# Recognition of a Thioesterase Surface by a Helical Minibinder

The target is a putative thioesterase from Actinomycetes. Its site combines a stretch of strand and the loop that follows it with a second loop from earlier in the chain.

Target sequence: MNDLTGLQAQRDFDVTDADTAAALGSGTVGVLGTPRLLAWLEAATVSALDGRLGDGETSVGTRVDLKHRKPSAVGSTVRCAAEVTGHDGRKLEFRATAHADDGTLLAEAAIHRAIVDESAFA

Starting binder, 63 residues: SLEDKVYEMIDAVSELLEKGKMSYSEARERVKEIEKVIKEADLEEAVKGFYRELLEEIKRKVQ

Predicted starting complex, target first:
Amino acid sequence: MNDLTGLQAQRDFDVTDADTAAALGSGTVGVLGTPRLLAWLEAATVSALDGRLGDGETSVGTRVDLKHRKPSAVGSTVRCAAEVTGHDGRKLEFRATAHADDGTLLAEAAIHRAIVDESAFA
Amino acid sequence: SLEDKVYEMIDAVSELLEKGKMSYSEARERVKEIEKVIKEADLEEAVKGFYRELLEEIKRKVQ
């Protein structure tokens, strides 16, 4: 429980019209918007921690370094994976990636989360 | 792949600007070269649009 390094998860997401940069207002193009991709990558980091935090604990995202290398069309599937690469006190570091169905690398990120008490955010 | 090449060209400009190793004048010239590569690429317009949006972030910085 004290060392969460190596925990990992994978989440698959389908790109819809609501997920485009144009729909999100983060750009003008009709492909997967970077803010939505980041949310999906963070969802994978949350999934990696599922059932592994203490009672009354949660985590919050704190820092992101994201390289969004390739676009994803509406109707495509994006496979988001995250792994805990570092654990120091209440700070967690993740490596996260997004791949297409054919294995093409779409994005990679370093994501930081902090373990916090749920009551501190009530 | 051609998308990988275009991305790496864009990312290289961003990195050099962050490190203070490229002038804004050099970056503007590099952006023009990248725009030509995107224009001439055998890529769908939506894909070209994605890379043009990435370039817009650099263009705003170096105006």

On the target, strand residues Lys67 and His68 lead into Arg69, Lys70 and Pro71, while the second loop contributes Gly27, Thr28, Val29 and Val31. The binder meets them with helices 1 and 3. All structures here are models, and each verdict of stronger, weaker or unchanged binding comes from computation rather than measurement. Mutations are made in the binder, and each variant is compared with the parent sequence, the best design up to that point.

## 1. G49M and F50Y

This pair is predicted to destabilize the complex. In helix 3, Phe50 packs against the target's Val31 and the run from His68 to Pro71. Tyr50 gains a hydrogen bond to the His68 backbone but gives up the packing on Val31, His68 and Arg69, apparently a poor exchange. Met49, like the glycine before it, only grazes target Val29.

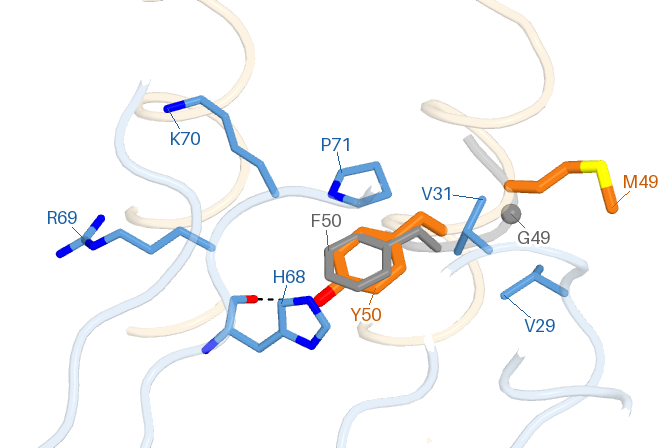
F50Y and G49M beside target Val29, Val31 and His68 to Pro71, with old side chains gray, new ones orange and target residues blue. Dashes in these pictures mark polar contacts in a single prediction; the text follows the consensus of the predictions, so the two can differ.

## 2. Y7F and E53A

With Y7F and E53A, computed binding goes down. Phe7, in helix 1, extends the tyrosine's packing on target Arg69 to Lys67 and His68. Ala53, in helix 3, cannot make the glutamate's hydrogen bonds to the side chain and backbone of target Thr28, and it hardly reaches Val29. Losing this polar anchor is the likelier cause.

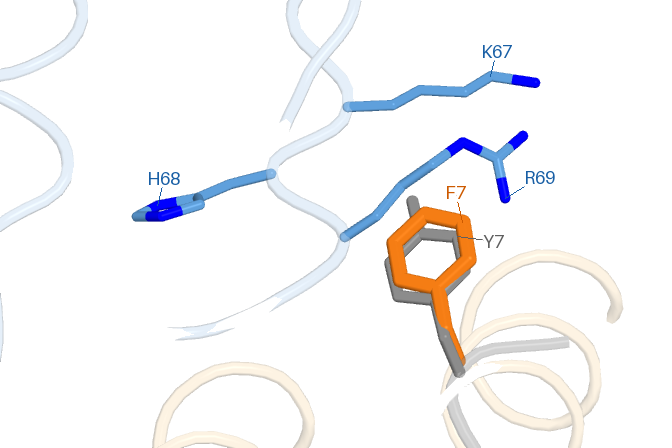
Y7F with target Lys67, His68 and Arg69.

## 3. E3F, V47T and F50Y

Predicted affinity decreases sharply for this triple mutation. The variant cannot be placed reliably on the target, so its contacts are unknown. Val47 and Phe50 both cover target Pro71 in the parent sequence, and making both more polar may weaken that patch, though E3F could also contribute.

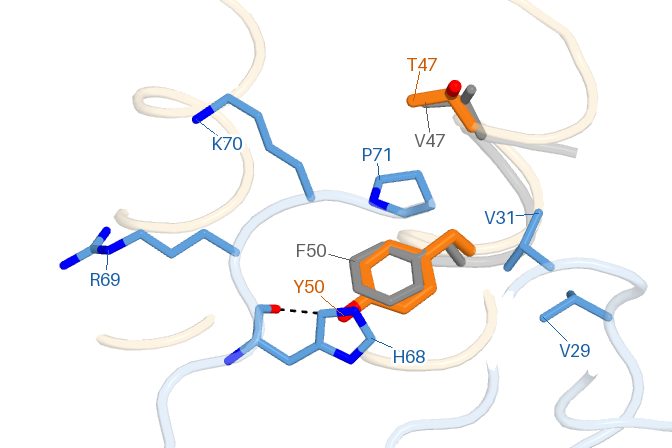
F50Y and V47T with target Val29, Val31 and His68 to Pro71.

## 4. D4H and Y7W

Together, D4H and Y7W are predicted to destabilize the complex. Trp7 packs along target Lys67 to Arg69 and hydrogen-bonds to the His68 backbone. However, His4 loses the aspartate's salt bridge to target Lys70, which binder Glu3 takes over, and binder Asp11 loses its bridge to Lys67. The disturbed charge pairing may outweigh the larger ring's gains.

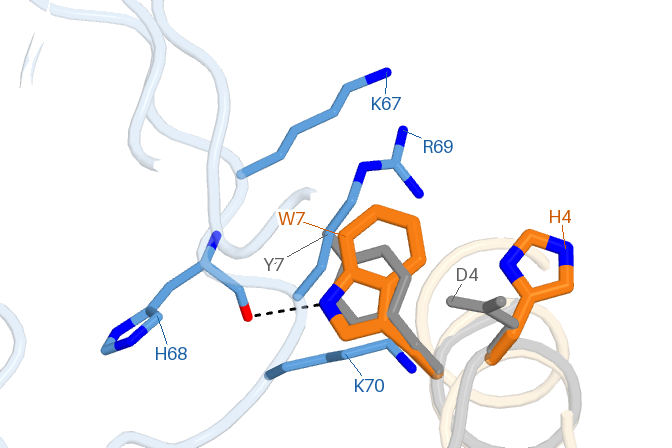
Y7W and D4H with target Lys67 to Lys70.

## 5. Y7F and L54Q

Combining Y7F with L54Q, predicted affinity increases greatly. Phe7 again lies along target Lys67 to Arg69. In helix 3, Leu54 scarcely meets target His68, whereas Gln54 hydrogen-bonds to its backbone; an amide is well suited to the exposed peptide groups of a strand. Binder Asp11 also gains packing on Lys67, and Glu53 a hydrogen bond to the Val29 backbone. The credit cannot be divided between the mutations, and both enter the new parent sequence.

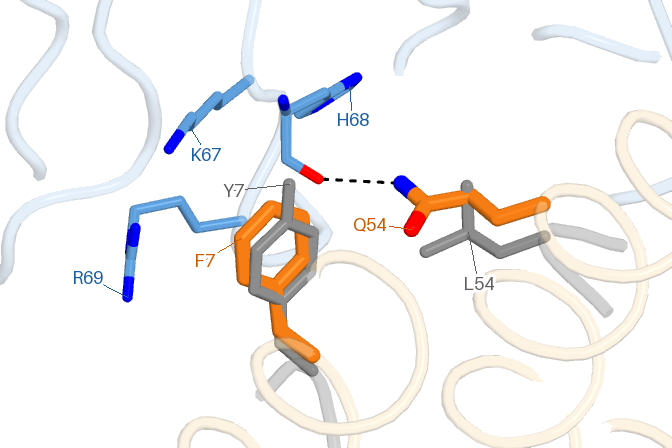
Y7F and L54Q with target Lys67, His68 and Arg69.

## 6. G49A and Q54K

Computed binding goes down with G49A and Q54K. Ala49 now packs on target Val29 and Lys54 keeps a hydrogen bond to the His68 backbone, but the newly gained contacts of binder Asp11 and Glu53 disappear. A positive charge may be unwelcome near the target's basic residues, or the added methyl may displace helix 3.

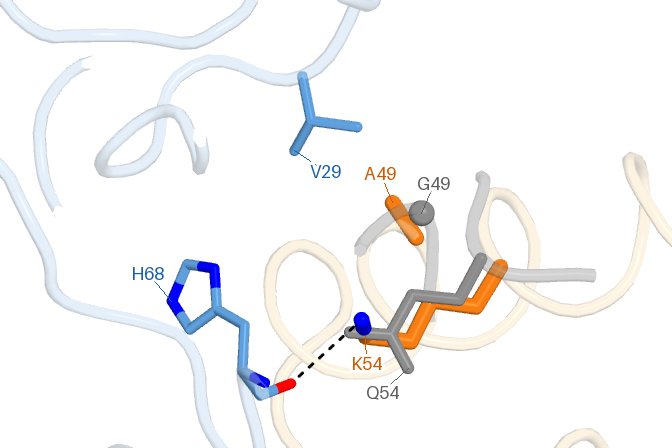
Q54K and G49A with target Val29 and His68.

## 7. F7W, D11Q and Y51F

These mutations are predicted to destabilize the complex severely. Trp7 adds a hydrogen bond to the target's His68 backbone, but neutral Gln11 loses the salt bridge to Lys67, and a bridge from binder Glu15 to that lysine also goes. Phe51 lacks the hydroxyl with which Tyr51 bonds to the target's Arg69 backbone, and it no longer packs on Pro71.

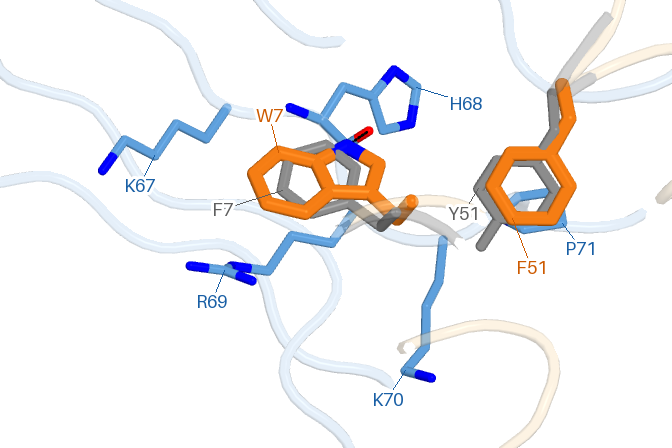
F7W and Y51F with target Lys67 to Pro71.

## 8. D11H and Y51F

For D11H with Y51F, predicted affinity decreases steeply. His11 still packs on target Lys67, but the salt bridges from binder positions 11 and 15 are gone, and Phe51 makes only a glancing contact with Arg69. Since position 7 is unchanged here, these shared polar losses plausibly explain the previous variant too.

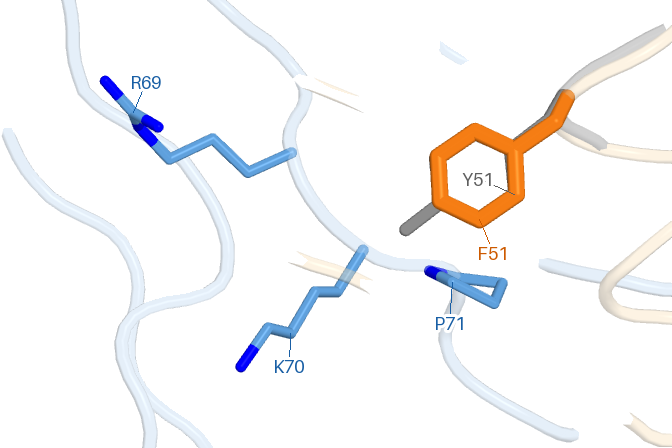
Y51F with target Arg69, Lys70 and Pro71.

## 9. E53Q and Q54I

Computed binding goes down a long way with this pair. Gln53 retains only the hydrogen bond to the target's Thr28 backbone, losing the glutamate's other contacts from Gly27 to Val29. Ile54 has no polar group to offer the His68 backbone, and binder Asp11 stops packing on Lys67. Helix 3 thus appears to loosen its hold on both the loop and the strand.

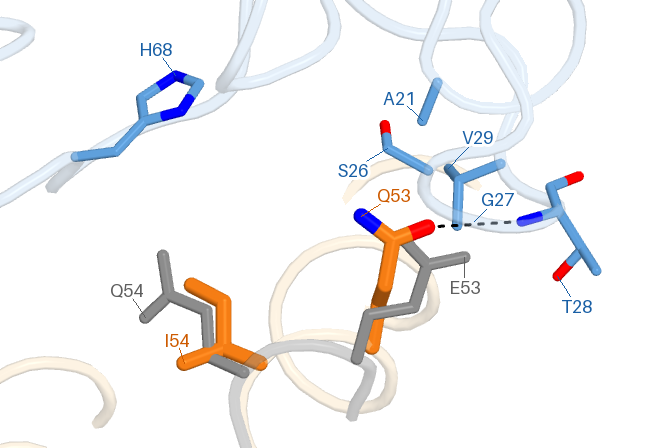
E53Q and Q54I with target Ala21, Ser26 to Val29 and His68.

## 10. E3R, F7M and Q54M

This combination is predicted to destabilize the complex strongly. No dependable bound arrangement emerges, so any explanation rests on chemistry alone. The mutations put a positive charge near target Lys70, remove the ring lying along Lys67 to Arg69, and replace the amide that bonds to His68.

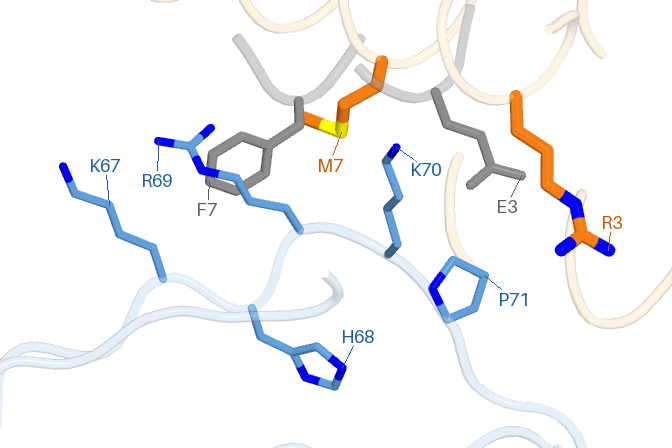
F7M and E3R with target Lys67 to Pro71.

## 11. S1Q and Y51W

With S1Q and Y51W, predicted affinity decreases substantially. The terminal serine only brushes target Lys70, so its replacement probably matters little. Trp51 packs on target Arg69 but loses the tyrosine's backbone hydrogen bond and its contact with Pro71. Binder Asp11 also loses packing on Lys67, and Glu15 its salt bridge. A larger ring seems a poor substitute for a well-placed hydroxyl.

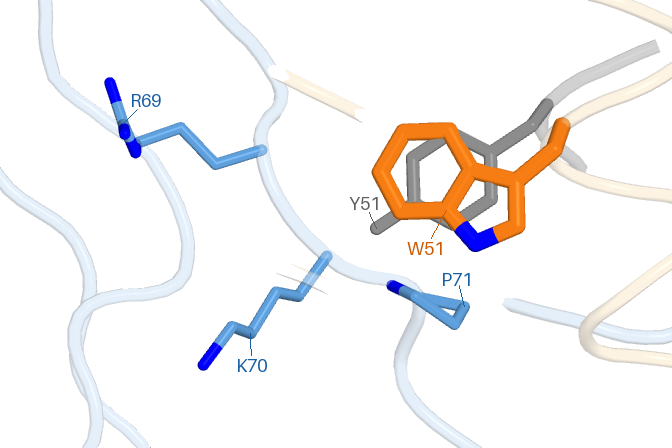
Y51W with target Arg69, Lys70 and Pro71.

## 12. E8Y and G49M

Here computed binding goes down. Glu8, in helix 1, forms a salt bridge with target Arg69, whereas Tyr8 finds no lasting partner. Met49 packs on target Val29, but that seems insufficient to repay the lost charge pair.

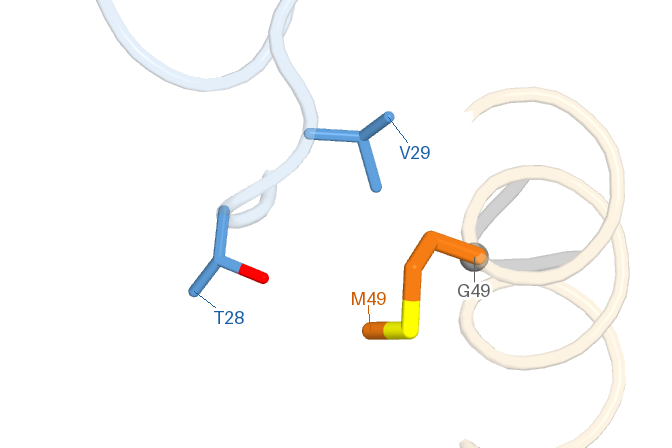
G49M with target Thr28 and Val29.

## 13. S1N, G49L and E53R

The three mutations are predicted to destabilize the complex. Asn1 remains marginal, and Leu49 packs on target Val29. Arg53 abandons the glutamate's hydrogen bonds to Thr28 and Val29 and merely skims target Ala21 and Ser26. This suggests that the loop prefers a hydrogen-bond acceptor to a long, positively charged donor.

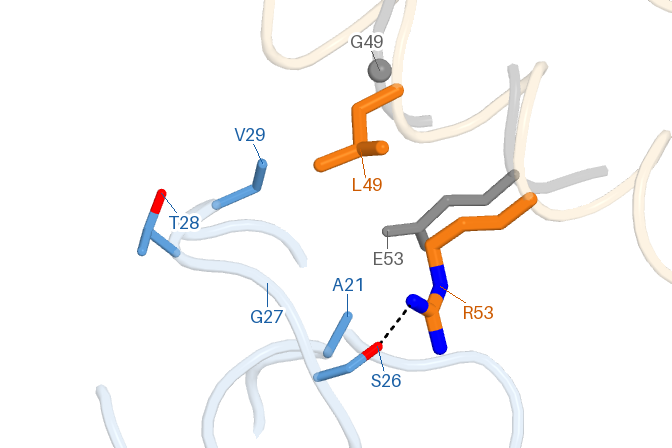
E53R and G49L with target Ala21 and Ser26 to Val29.

## 14. D11Q, G49A and Q63S

Predicted affinity decreases for this variant. Gln11 gives up both the salt bridge and the packing on target Lys67, while position 63 stays clear of the target. As in variant 6, Ala49 packs on target Val29 and binder Glu53 loses its bond to that residue's backbone, hinting that the two contacts compete.

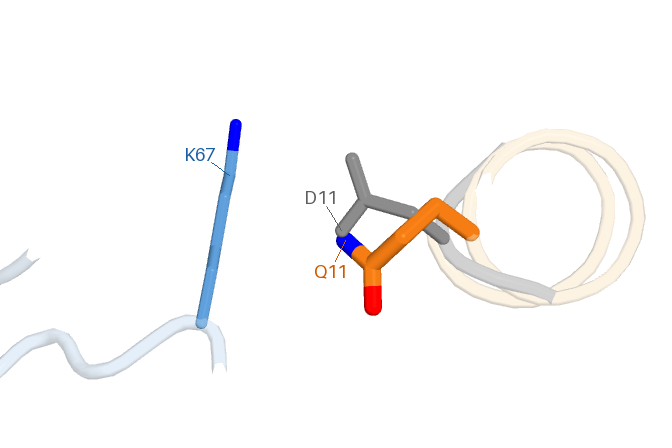
D11Q with target Lys67.

## 15. E3M and A12E

With E3M and A12E, computed binding is essentially unchanged. Met3 packs on target Lys70, which the glutamate only grazes, while binder Tyr51 loses its packing on Pro71. Position 12 makes no persistent contact with either side chain. Gain and loss may cancel, and the parent sequence is retained.

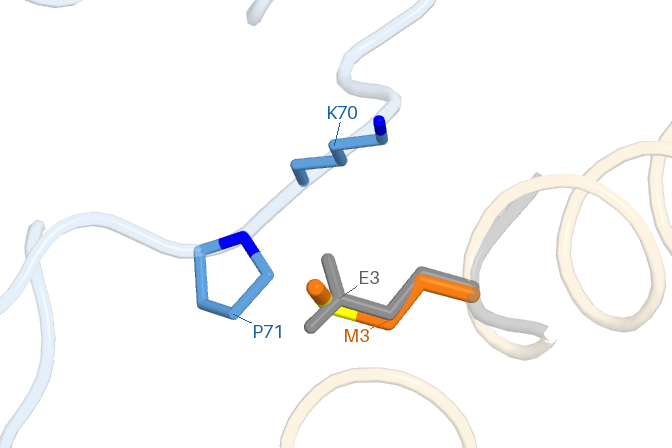
E3M with target Lys70 and Pro71.

## 16. E3M, E53D and V62T

This set is predicted to stabilize the complex. Met3 again packs on target Lys70 as Tyr51 releases Pro71, and Thr62 has no stable target contact. The shorter Asp53 keeps the packing on target Gly27 and the hydrogen bonds to Thr28, but lets go of Val29. The contacts do not clearly explain the gain. Aspartate may hold its carboxylate in place with less loss of flexibility, but no variant isolates it. All three mutations are kept.

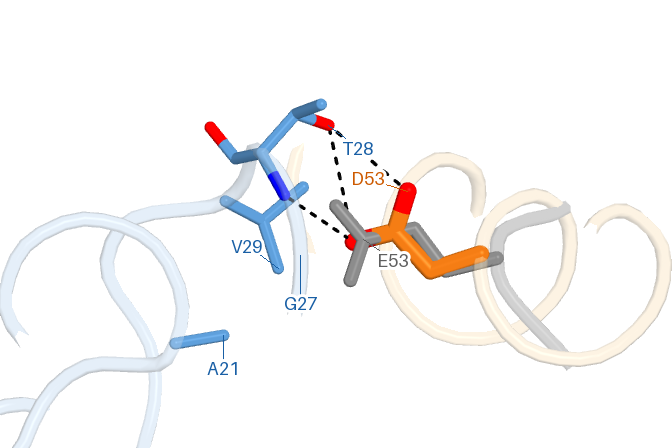
E53D with target Ala21, Gly27, Thr28 and Val29.

## The resulting design

Variant 16 is the best overall, carrying E3M, Y7F, E53D, L54Q and V62T. Its predicted affinity is far above that of the starting binder, and its interface is modelled with confidence.

Final sequence: SLMDKVFEMIDAVSELLEKGKMSYSEARERVKEIEKVIKEADLEEAVKGFYRDQLEEIKRKTQ

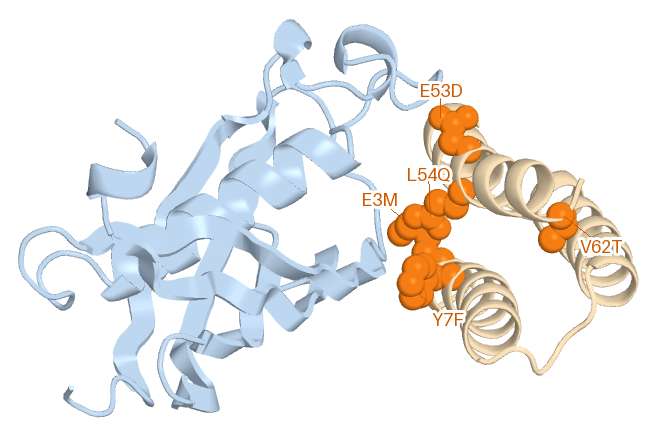
The final complex, with the target pale blue, the binder pale orange and side chains that differ from the start as orange spheres.

## What the target asks of a binder

These preferences are inferred from mutations made in combination. On helix 1, the predictions favor acidic side chains facing the target's basic ones: Asp4 for Lys70, Glu8 for Arg69 and Asp11 for Lys67. Among them, binder Phe7 lies along the target's Lys67 to Arg69, and Met3 is accommodated against Lys70.

On helix 3, they favor nonpolar Val47 and Phe50 over target Pro71, with the ring reaching to Val31. Polar groups then read the target's backbone: the Tyr51 hydroxyl at Arg69, the Gln54 amide at His68, and a carboxylate at position 53, aspartate in the best design, at Thr28.

The predictions argue against removing those acidic groups, adding a hydroxyl at binder position 50, replacing Tyr51 with another aromatic, or placing a basic residue at 53 or 54. No variant that enlarges Gly49 or puts tryptophan at position 7 improves computed binding, so extra contact is a poor reason to sacrifice an established salt bridge or hydrogen bond.